Student: How does a small helical protein cover a greasy surface that also carries charges? This site on chorismate mutase is mostly helical, with arginines and an aspartate among its leucines, isoleucines and valines.

The target sequence is: MLEEPQLDAGRLALDRALIEALTARIAAGAHSRADARALALREALRDADPLQARILRAVHGRMEVAGGRRFVASGPISAVLAADRWGAATPVADAETALGRVDPSVFALIDLGDRPWWGRLLARPDLRVVGALPDDRASAPRALLIACETTGPTGDDRTFWVTDSPLSDARVRAELAALGLAATLLTSAGGLKLYALAGYVQPEDGRLHQAPGALSGVIGSAPVY

The starting minibinder, 63 residues long, is: PSKEELLEMLKEELKEAIRQFAEAWDEVEEAGGEDEEALKWEVIQDFLDRVFDLGKKLMELLA

Structure prediction before any mutation:
């Protein structure tokens, strides 16, 4: 032994966190429960520093690929984020092409960008947002992950809601807050606004009937880590 | 071997992968130099490739 490297508290915490994350993933993976997998990652991240957290998120992503998920990426931000999380993704030219590739095994990571491709999900209930990257609480999402599967709550989620309301962001947020919905504007394009709502909000939530906009709806949700 | 024995073998392979990661990481830090960050990235990628391989074995076991 060249030195006592195992005495480095940061490295020892990383080793323990990696063992716990993969052990919990093994225990949870047999039944594919989204909340159990999310809990395992969140417990591993509890005391992680930024480098450890980056590695643990990548471990979680590599396990998704090992489970058979494949990824396409549209846009330069999605290409970088997909490589970091999953190791690779097939690049595609634009959001429409990416949405066309989605099937039970293929997921699409798409830059938010400057076009309102996400608004099309209002008319495509077969496609849902199931993730967003970056997915740490301190970061705003830069890309959305699209699948054809149904999502459920994972214990700490945000919900993506679209509206065509002409009201300013501040007024939309104030009206949502009066309904008990905390919201952050992610982007706007083509007369549409995309919000992240705190928590898991079902598409049929009665509060959304009173929300501003003639055309609006939930397009999915994503875990926060 | 039983399913429980195979799972225990996968845990031991994970522990070995972590030991190899720690050794490679420490070697890069001890050497230092202008390429330290790039070499640390390679160490991380090698580890993640190993995690992927172990994940594939796990999925085959649980199938």
């Amino acid at each position: 032994m060249l030195e006592e490297p195992q005495l480095d508290a940061g490295r020892l915490a990383l080793d323990r966190a990696l063992i716990e994350a993969l052990t919990a993933r093994i225990a949870a993976g047999a039944h594919s429960r989204a909340d159990a997998r999310a809990l395992a990652l969140r417990e591993a991240l509890r005391d992680a520093d930024p480098l450890q957290a980056r590695i643990l998120r990548a471990v979680h992503g590599r396990m998704e690929v090992a489970g058979g998920r494949r990824f396409v990426a549209s846009g330069p931000i999605s290409a970088v984020l997909a490589a970091d999380r999953w190791g690779a993704a097939t690049p595609v030219a634009d959001a429409e092409t990416a949405l066309g590739r989605v099937d039970p095994s293929v997921f699409a990571l798409i830059d938010l960008g400057d076009r309102p491709w996400w608004g099309r999900l209002l008319a495509r209930p077969d496609l849902r947002v199931v993730g967003a990257l970056p997915d740490d609480r301190a970061s705003a999402p830069r890309a959305l992950l699209i699948a054809c599967e149904t999502t459920g709550p994972t214990g700490d989620d945000r919900t993506f809601w679209v509206t065509d309301s002409p009201l300013s962001d501040a007024r939309v947020r104030a009206e949502l807050a009066a309904l008990g919905l905390a919201a952050t504007l992610l982007t706007s394009a083509g007369g549409l606004k995309l919000y992240a709502l705190a928590g898991y909000v079902q598409p049929e939530d009665g509060r959304l009937h009173q929300a501003p906009g003639a055309l609006s709806g939930v397009i999915g949700s994503a875990p926060v880590y | 071997p039983s399913k429980e024995e195979l799972l225990e073998m996968l845990k031991e392979e994970l522990k070995e992968a972590i030991r190899q990661f720690a050794e490679a990481w420490d070697e890069v830090e001890e050497a230092g130099g202008e390429d330290e960050e790039a070499l640390k990235w390679e160490v991380i990628q090698d580890f993640l490739d190993r995690v992927f391989d172990l994940g594939k074995k796990l999925m085959e076991l649980l199938a």

Tutor: It has to bury nonpolar side chains while leaving the charges either water or a partner. All the structures and outcomes we discuss are computed, not measured. Each trial makes one or more swaps in the binder and is compared with the template, the best design so far.

Student: I44, on binder helix 2, only grazes target L51 and I55. Would you keep I44H or drop it?

Tutor: Drop it; predicted binding suffers. The variant has no reliable modelled placement, so I can only infer that polar histidine sits poorly beside those nonpolar residues.

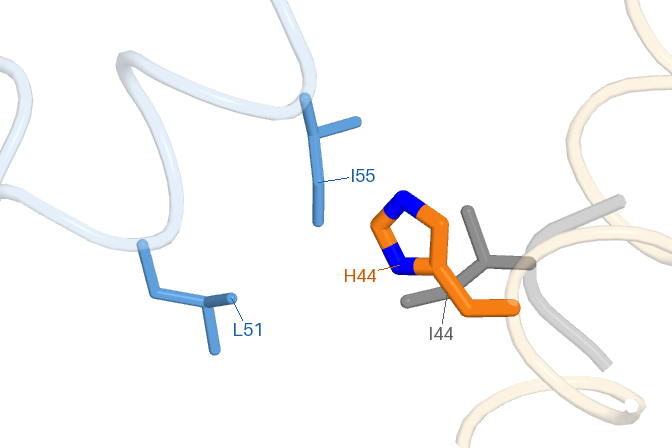
I44H near target L51 and I55, with the old side chain gray, the new one orange and target residues blue. Only one of the repeated predictions is pictured each time, with dashes for its possible hydrogen bonds; the text counts only contacts that most of the models share.

Student: L58, on binder helix 2, rests against target I26. Does L58Y improve binding over the template?

Tutor: Yes, predicted binding improves greatly, and this becomes the template. Tyrosine itself only brushes target I26, but the binder shifts, bringing its L7 and L10 against target T23, and its L10 against target I26. The benefit may come from this reseating.

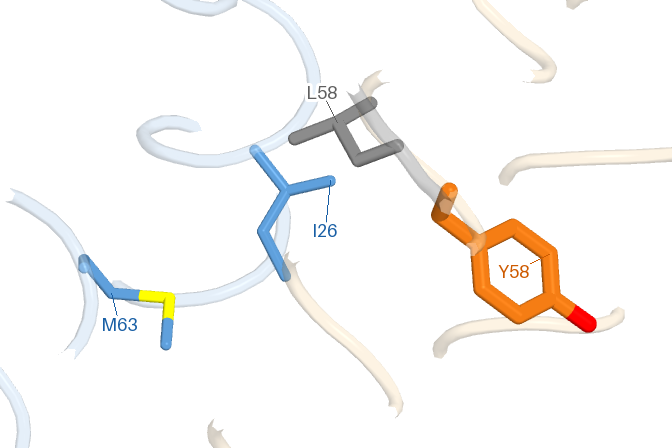
L58Y with target I26 and M63.

Student: Binder L62 lightly touches target I26 and A27. What's the likely effect of L62V?

Tutor: Likely a large loss in binding, with no dependable pose. Such light contacts don't explain that, though valine is shorter and less suited to a helix than leucine.

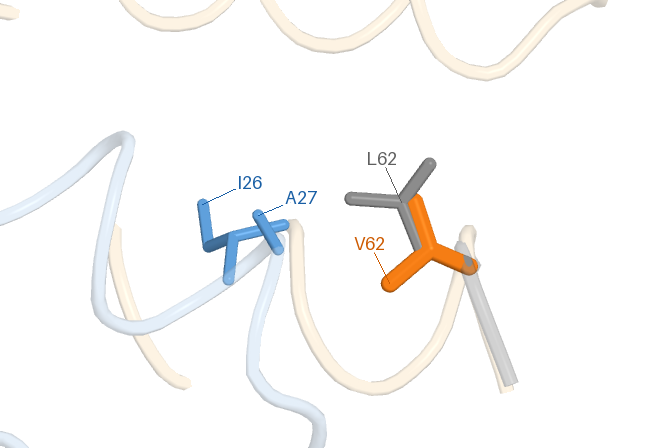
L62V beside target I26 and A27.

Student: Binder L14 lies against target I19 and L22, while binder F21 and Y58 skim target I55 and I26, respectively. How does L14K with F21W and Y58F rank against the template?

Tutor: Far below it in predicted binding. The binder shifts, its W21 meets target R11 and L14, and its K14 and F58 find no stable partners. The contacts gained by binder L7 and L10 disappear. Putting a charge on a greasy patch is a plausible cause, but the swaps aren't separated.

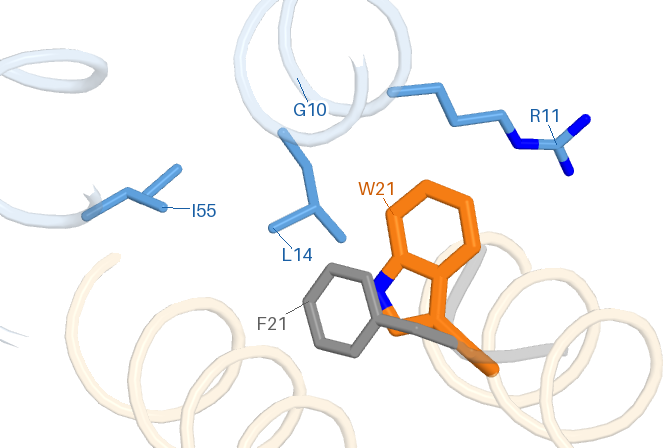
F21W with target G10, R11, L14 and I55.

Student: A22, on binder helix 1, just reaches target R11. Is A22W an improvement?

Tutor: Yes, a predicted improvement, and it joins the template. Tryptophan lies against target R11, L14 and L51 and hydrogen-bonds to target D15. Binder D26 gains a salt bridge to target R11, although binder L7 and L10 lose target T23. The indole probably suits this mixed patch by offering both a broad nonpolar face and an NH donor.

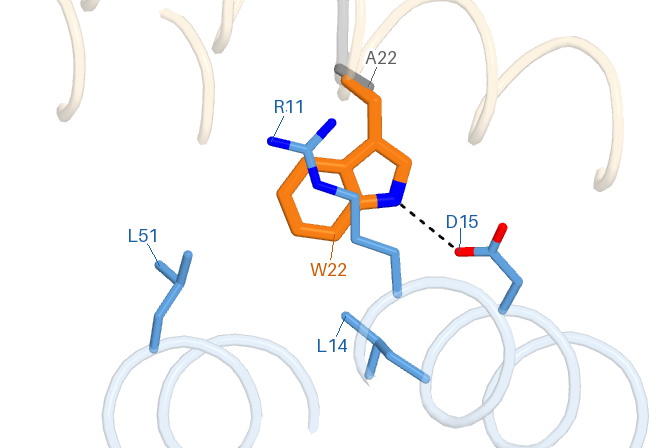
A22W among target R11, L14, D15 and L51.

Student: Binder W41 grazes target R54, binder Y58 grazes target I26, and binder M59 contacts target R25, I26, A66 and G67. Would you keep W41Y, Y58L and M59L together?

Tutor: Drop them; computed binding suffers. Binder Y41 still only skims target R54, and binder L58 presses on target I26. Binder L59 meets target I26, G29 and A66 but loses R25 and G67. Undoing the favorable tyrosine at 58 may contribute, though the other swaps could too.

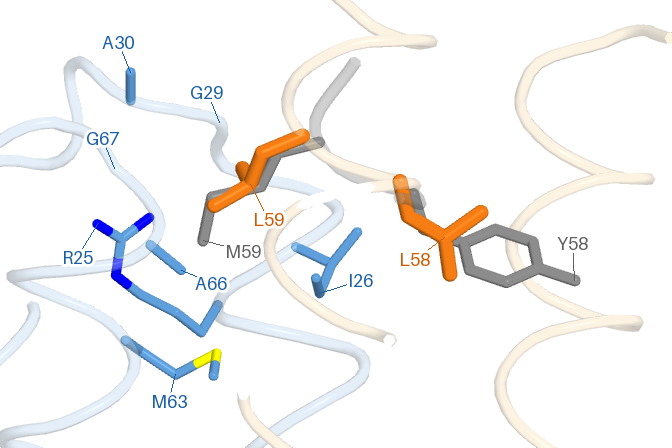
M59L and Y58L with target R25, I26, G29, A66 and G67.

Student: L48, on binder helix 2, sits against target A58, V59 and R62. Does L48E bind better than the template?

Tutor: No, predicted binding declines sharply. Glutamate forms salt bridges with target R54 and R62, but loses target V59, and binder Q45 loses its hydrogen bond to target R62. The new ion pairs apparently cannot repay the lost packing and the cost of stripping water from a carboxylate.

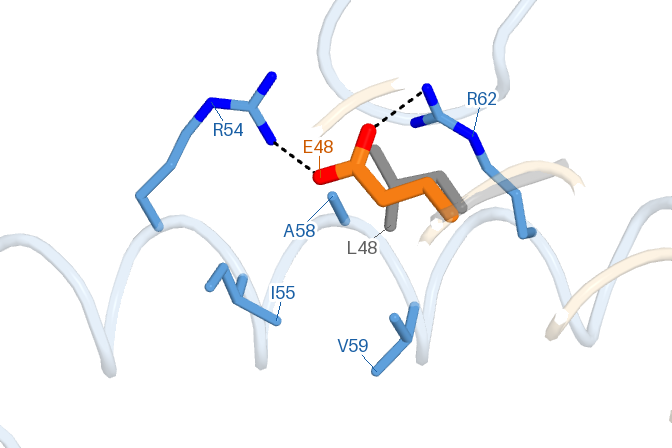
L48E with target R54, I55, A58, V59 and R62.

Student: Binder K15 touches target I19, binder D26 pairs with target R11, and binder F47 covers target L18 and I55. What should I expect from K15R, D26E and F47D together?

Tutor: Likely a large loss in binding. No trustworthy pose emerges. I suspect the aspartate, which replaces a ring facing nonpolar residues, but this trial cannot single it out.

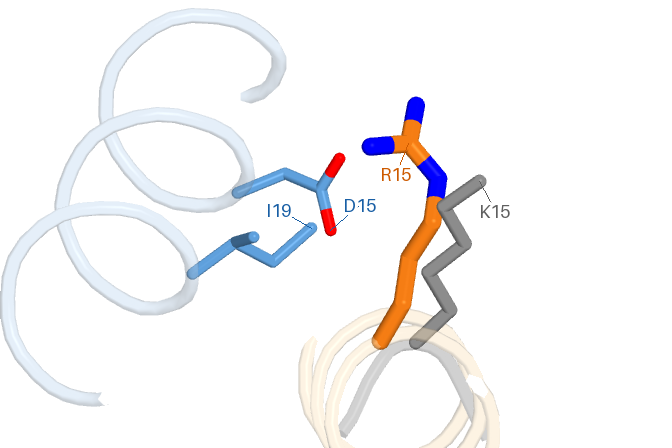
K15R near target D15 and I19.

Student: Binder F21 now rests on target I55. Where does F21Y rank?

Tutor: About level in predicted binding, so the template stays. Tyrosine lightly touches target L51 and I55, while other contacts come and go. There seems to be room for the hydroxyl, but no reward for it.

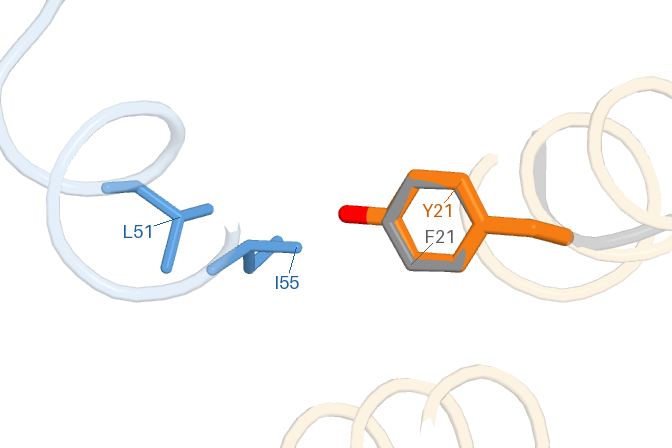
F21Y beside target L51 and I55.

Student: Binder K11, K15 and F21 contact target T23, I19 and I55, respectively. Is K11R with K15H and F21E an improvement?

Tutor: No, it's a large predicted step backward, without a reliable pose. Trading a ring for a charge beside target I55 could be responsible, although the lysine swaps may share the blame.

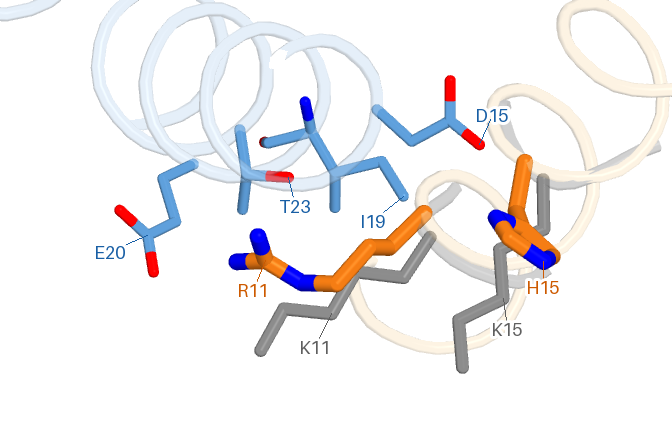
K11R and K15H, laid onto the earlier design's pose, with target D15, I19, E20 and T23.

Student: Binder Y58 still makes only glancing contact with target I26. Would you keep Y58V?

Tutor: Drop it; modelled binding suffers badly. Valine does settle against target I26, but binder V51 loses target L22, and binder M59 loses target R25 and I26. Both leucine and valine touch that isoleucine more closely yet fare worse, suggesting that tyrosine supports the surrounding fit.

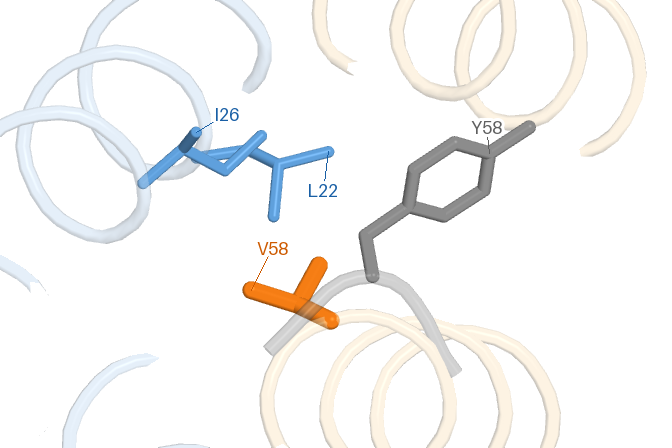
Y58V with target L22 and I26.

Student: Binder K11 leans on target T23. Does K11E improve binding?

Tutor: No, predicted binding is on a par, and lysine stays. Glutamate touches target I19 instead. Tolerating a reversal suggests that charge matters little here.

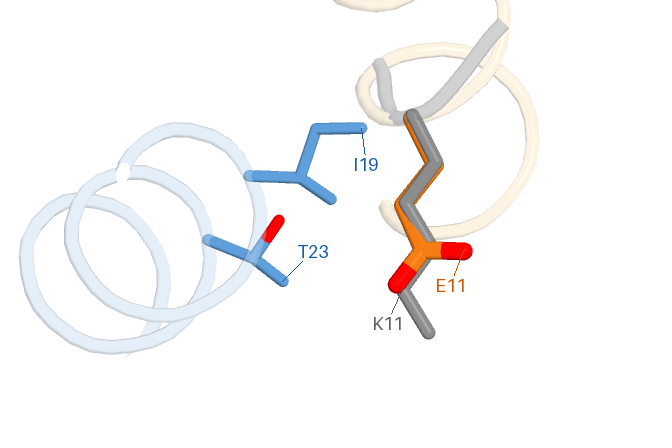
K11E near target I19 and T23.

Student: Binder L10 contacts target I26, binder W41 brushes target R54, and binder M59 meets target R25, I26, A66 and G67. What's the likely effect of L10F, W41D and M59F together?

Tutor: Likely a gain in binding, and all three enter the template. Binder F10 spans target L22, T23 and I26, and binder D41 forms a salt bridge with target R54. Binder F59 keeps methionine's partners and adds target G29, A30 and M63. Binder K3 also hydrogen-bonds to the backbone of target A27. Wider packing and charge pairing may both help, but their shares are unknown.

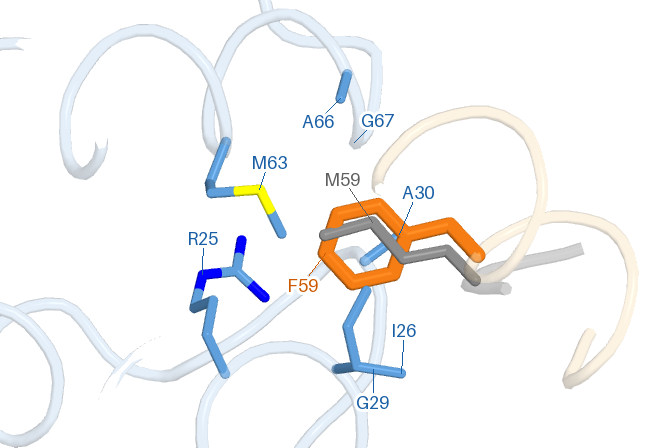
M59F among target R25, I26, G29, A30, M63, A66 and G67.

Student: With binder F10 covering target L22, T23 and I26, how does F10W rank?

Tutor: Roughly level with the template in the prediction, so phenylalanine stays. Tryptophan adds target M63 and a hydrogen bond to target T23, while binder L7 loses target I26. Those changes may cancel.

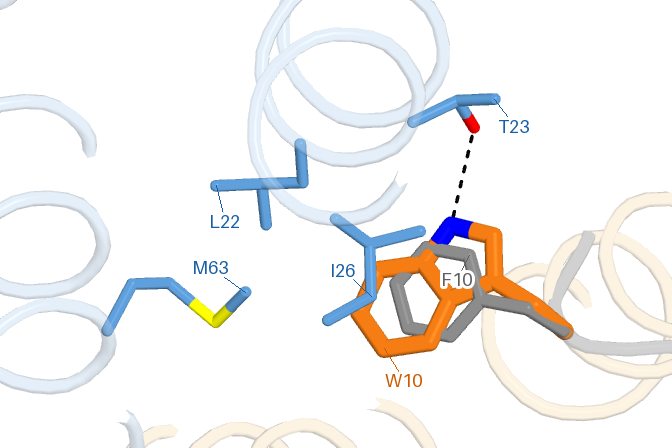
F10W with target L22, T23, I26 and M63.

Student: Binder K15 lies along target I19. Is K15R alone an improvement?

Tutor: No, it's predicted to be on par, and the template is unchanged. Arginine keeps the same contact, probably through its similar hydrocarbon stem. That points toward D26E or F47D in the earlier combined loss, although the template differed then.

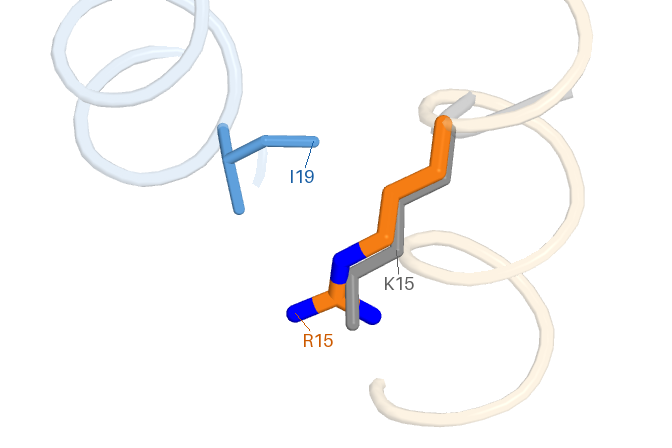
K15R beside target I19.

Student: V51, on binder helix 2, contacts target V59. Would you keep V51Y or drop it?

Tutor: Drop it; binding is expected to suffer. Tyrosine reaches target L22, I26, V59 and M63 and hydrogen-bonds to the backbone of target L22. However, binder L48 loses target V59, and binder L7 and Y58 lose target I26. The ring may wedge its neighbors away.

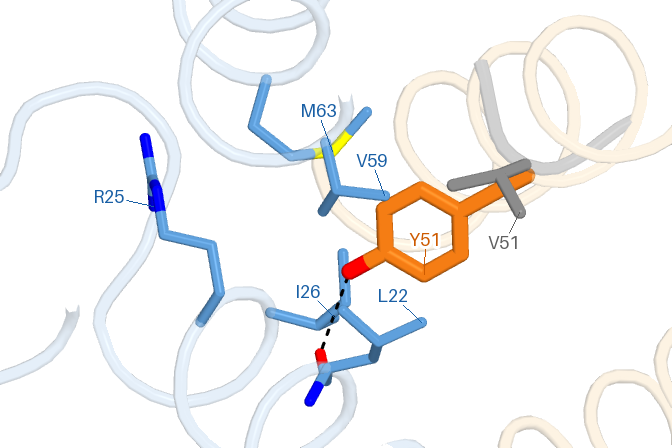
V51Y with target L22, R25, I26, V59 and M63.

Student: Which design comes out best overall?

Tutor: The one carrying L10F, A22W, W41D, L58Y and M59F. Its predicted binding is far better than the start's, and its interface is modelled with confidence.

Its sequence is: PSKEELLEMFKEELKEAIRQFWEAWDEVEEAGGEDEEALKDEVIQDFLDRVFDLGKKYFELLA

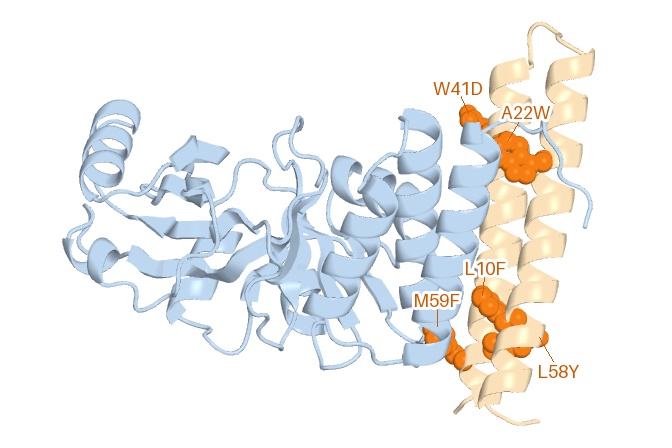
The final complex, with the target pale blue, the binder pale orange and side chains that differ from the start as orange spheres.

Student: So what does this target want from a binder?

Tutor: The predictions favor a nonpolar center. Binder L14, I18 and F47 cover the patch formed by target L18, I19, L22 and I55, while binder L48 and a compact V51 meet target V59. The clearest individual gains are tyrosine at binder 58, which seems to set the seating, and tryptophan at binder 22, which combines packing with a hydrogen bond to target D15.

Phenylalanines at binder 10 and 59, around target I26, are favored as a group with aspartate at 41. Binder D26, D41 and Q45 supply polar partners for target R11, R54 and R62, respectively. Binder 11 and 15 appear more tolerant, and 21 accepts phenylalanine or tyrosine.

On the binder, the predictions disfavor histidine at 44, glutamate at 48, tyrosine at 51 and valine at 58 or 62. Charges at 14, 21 and 47 are suspect too, though only from combined swaps. An added salt bridge or hydrogen bond seems to offer little when it costs the packing around it.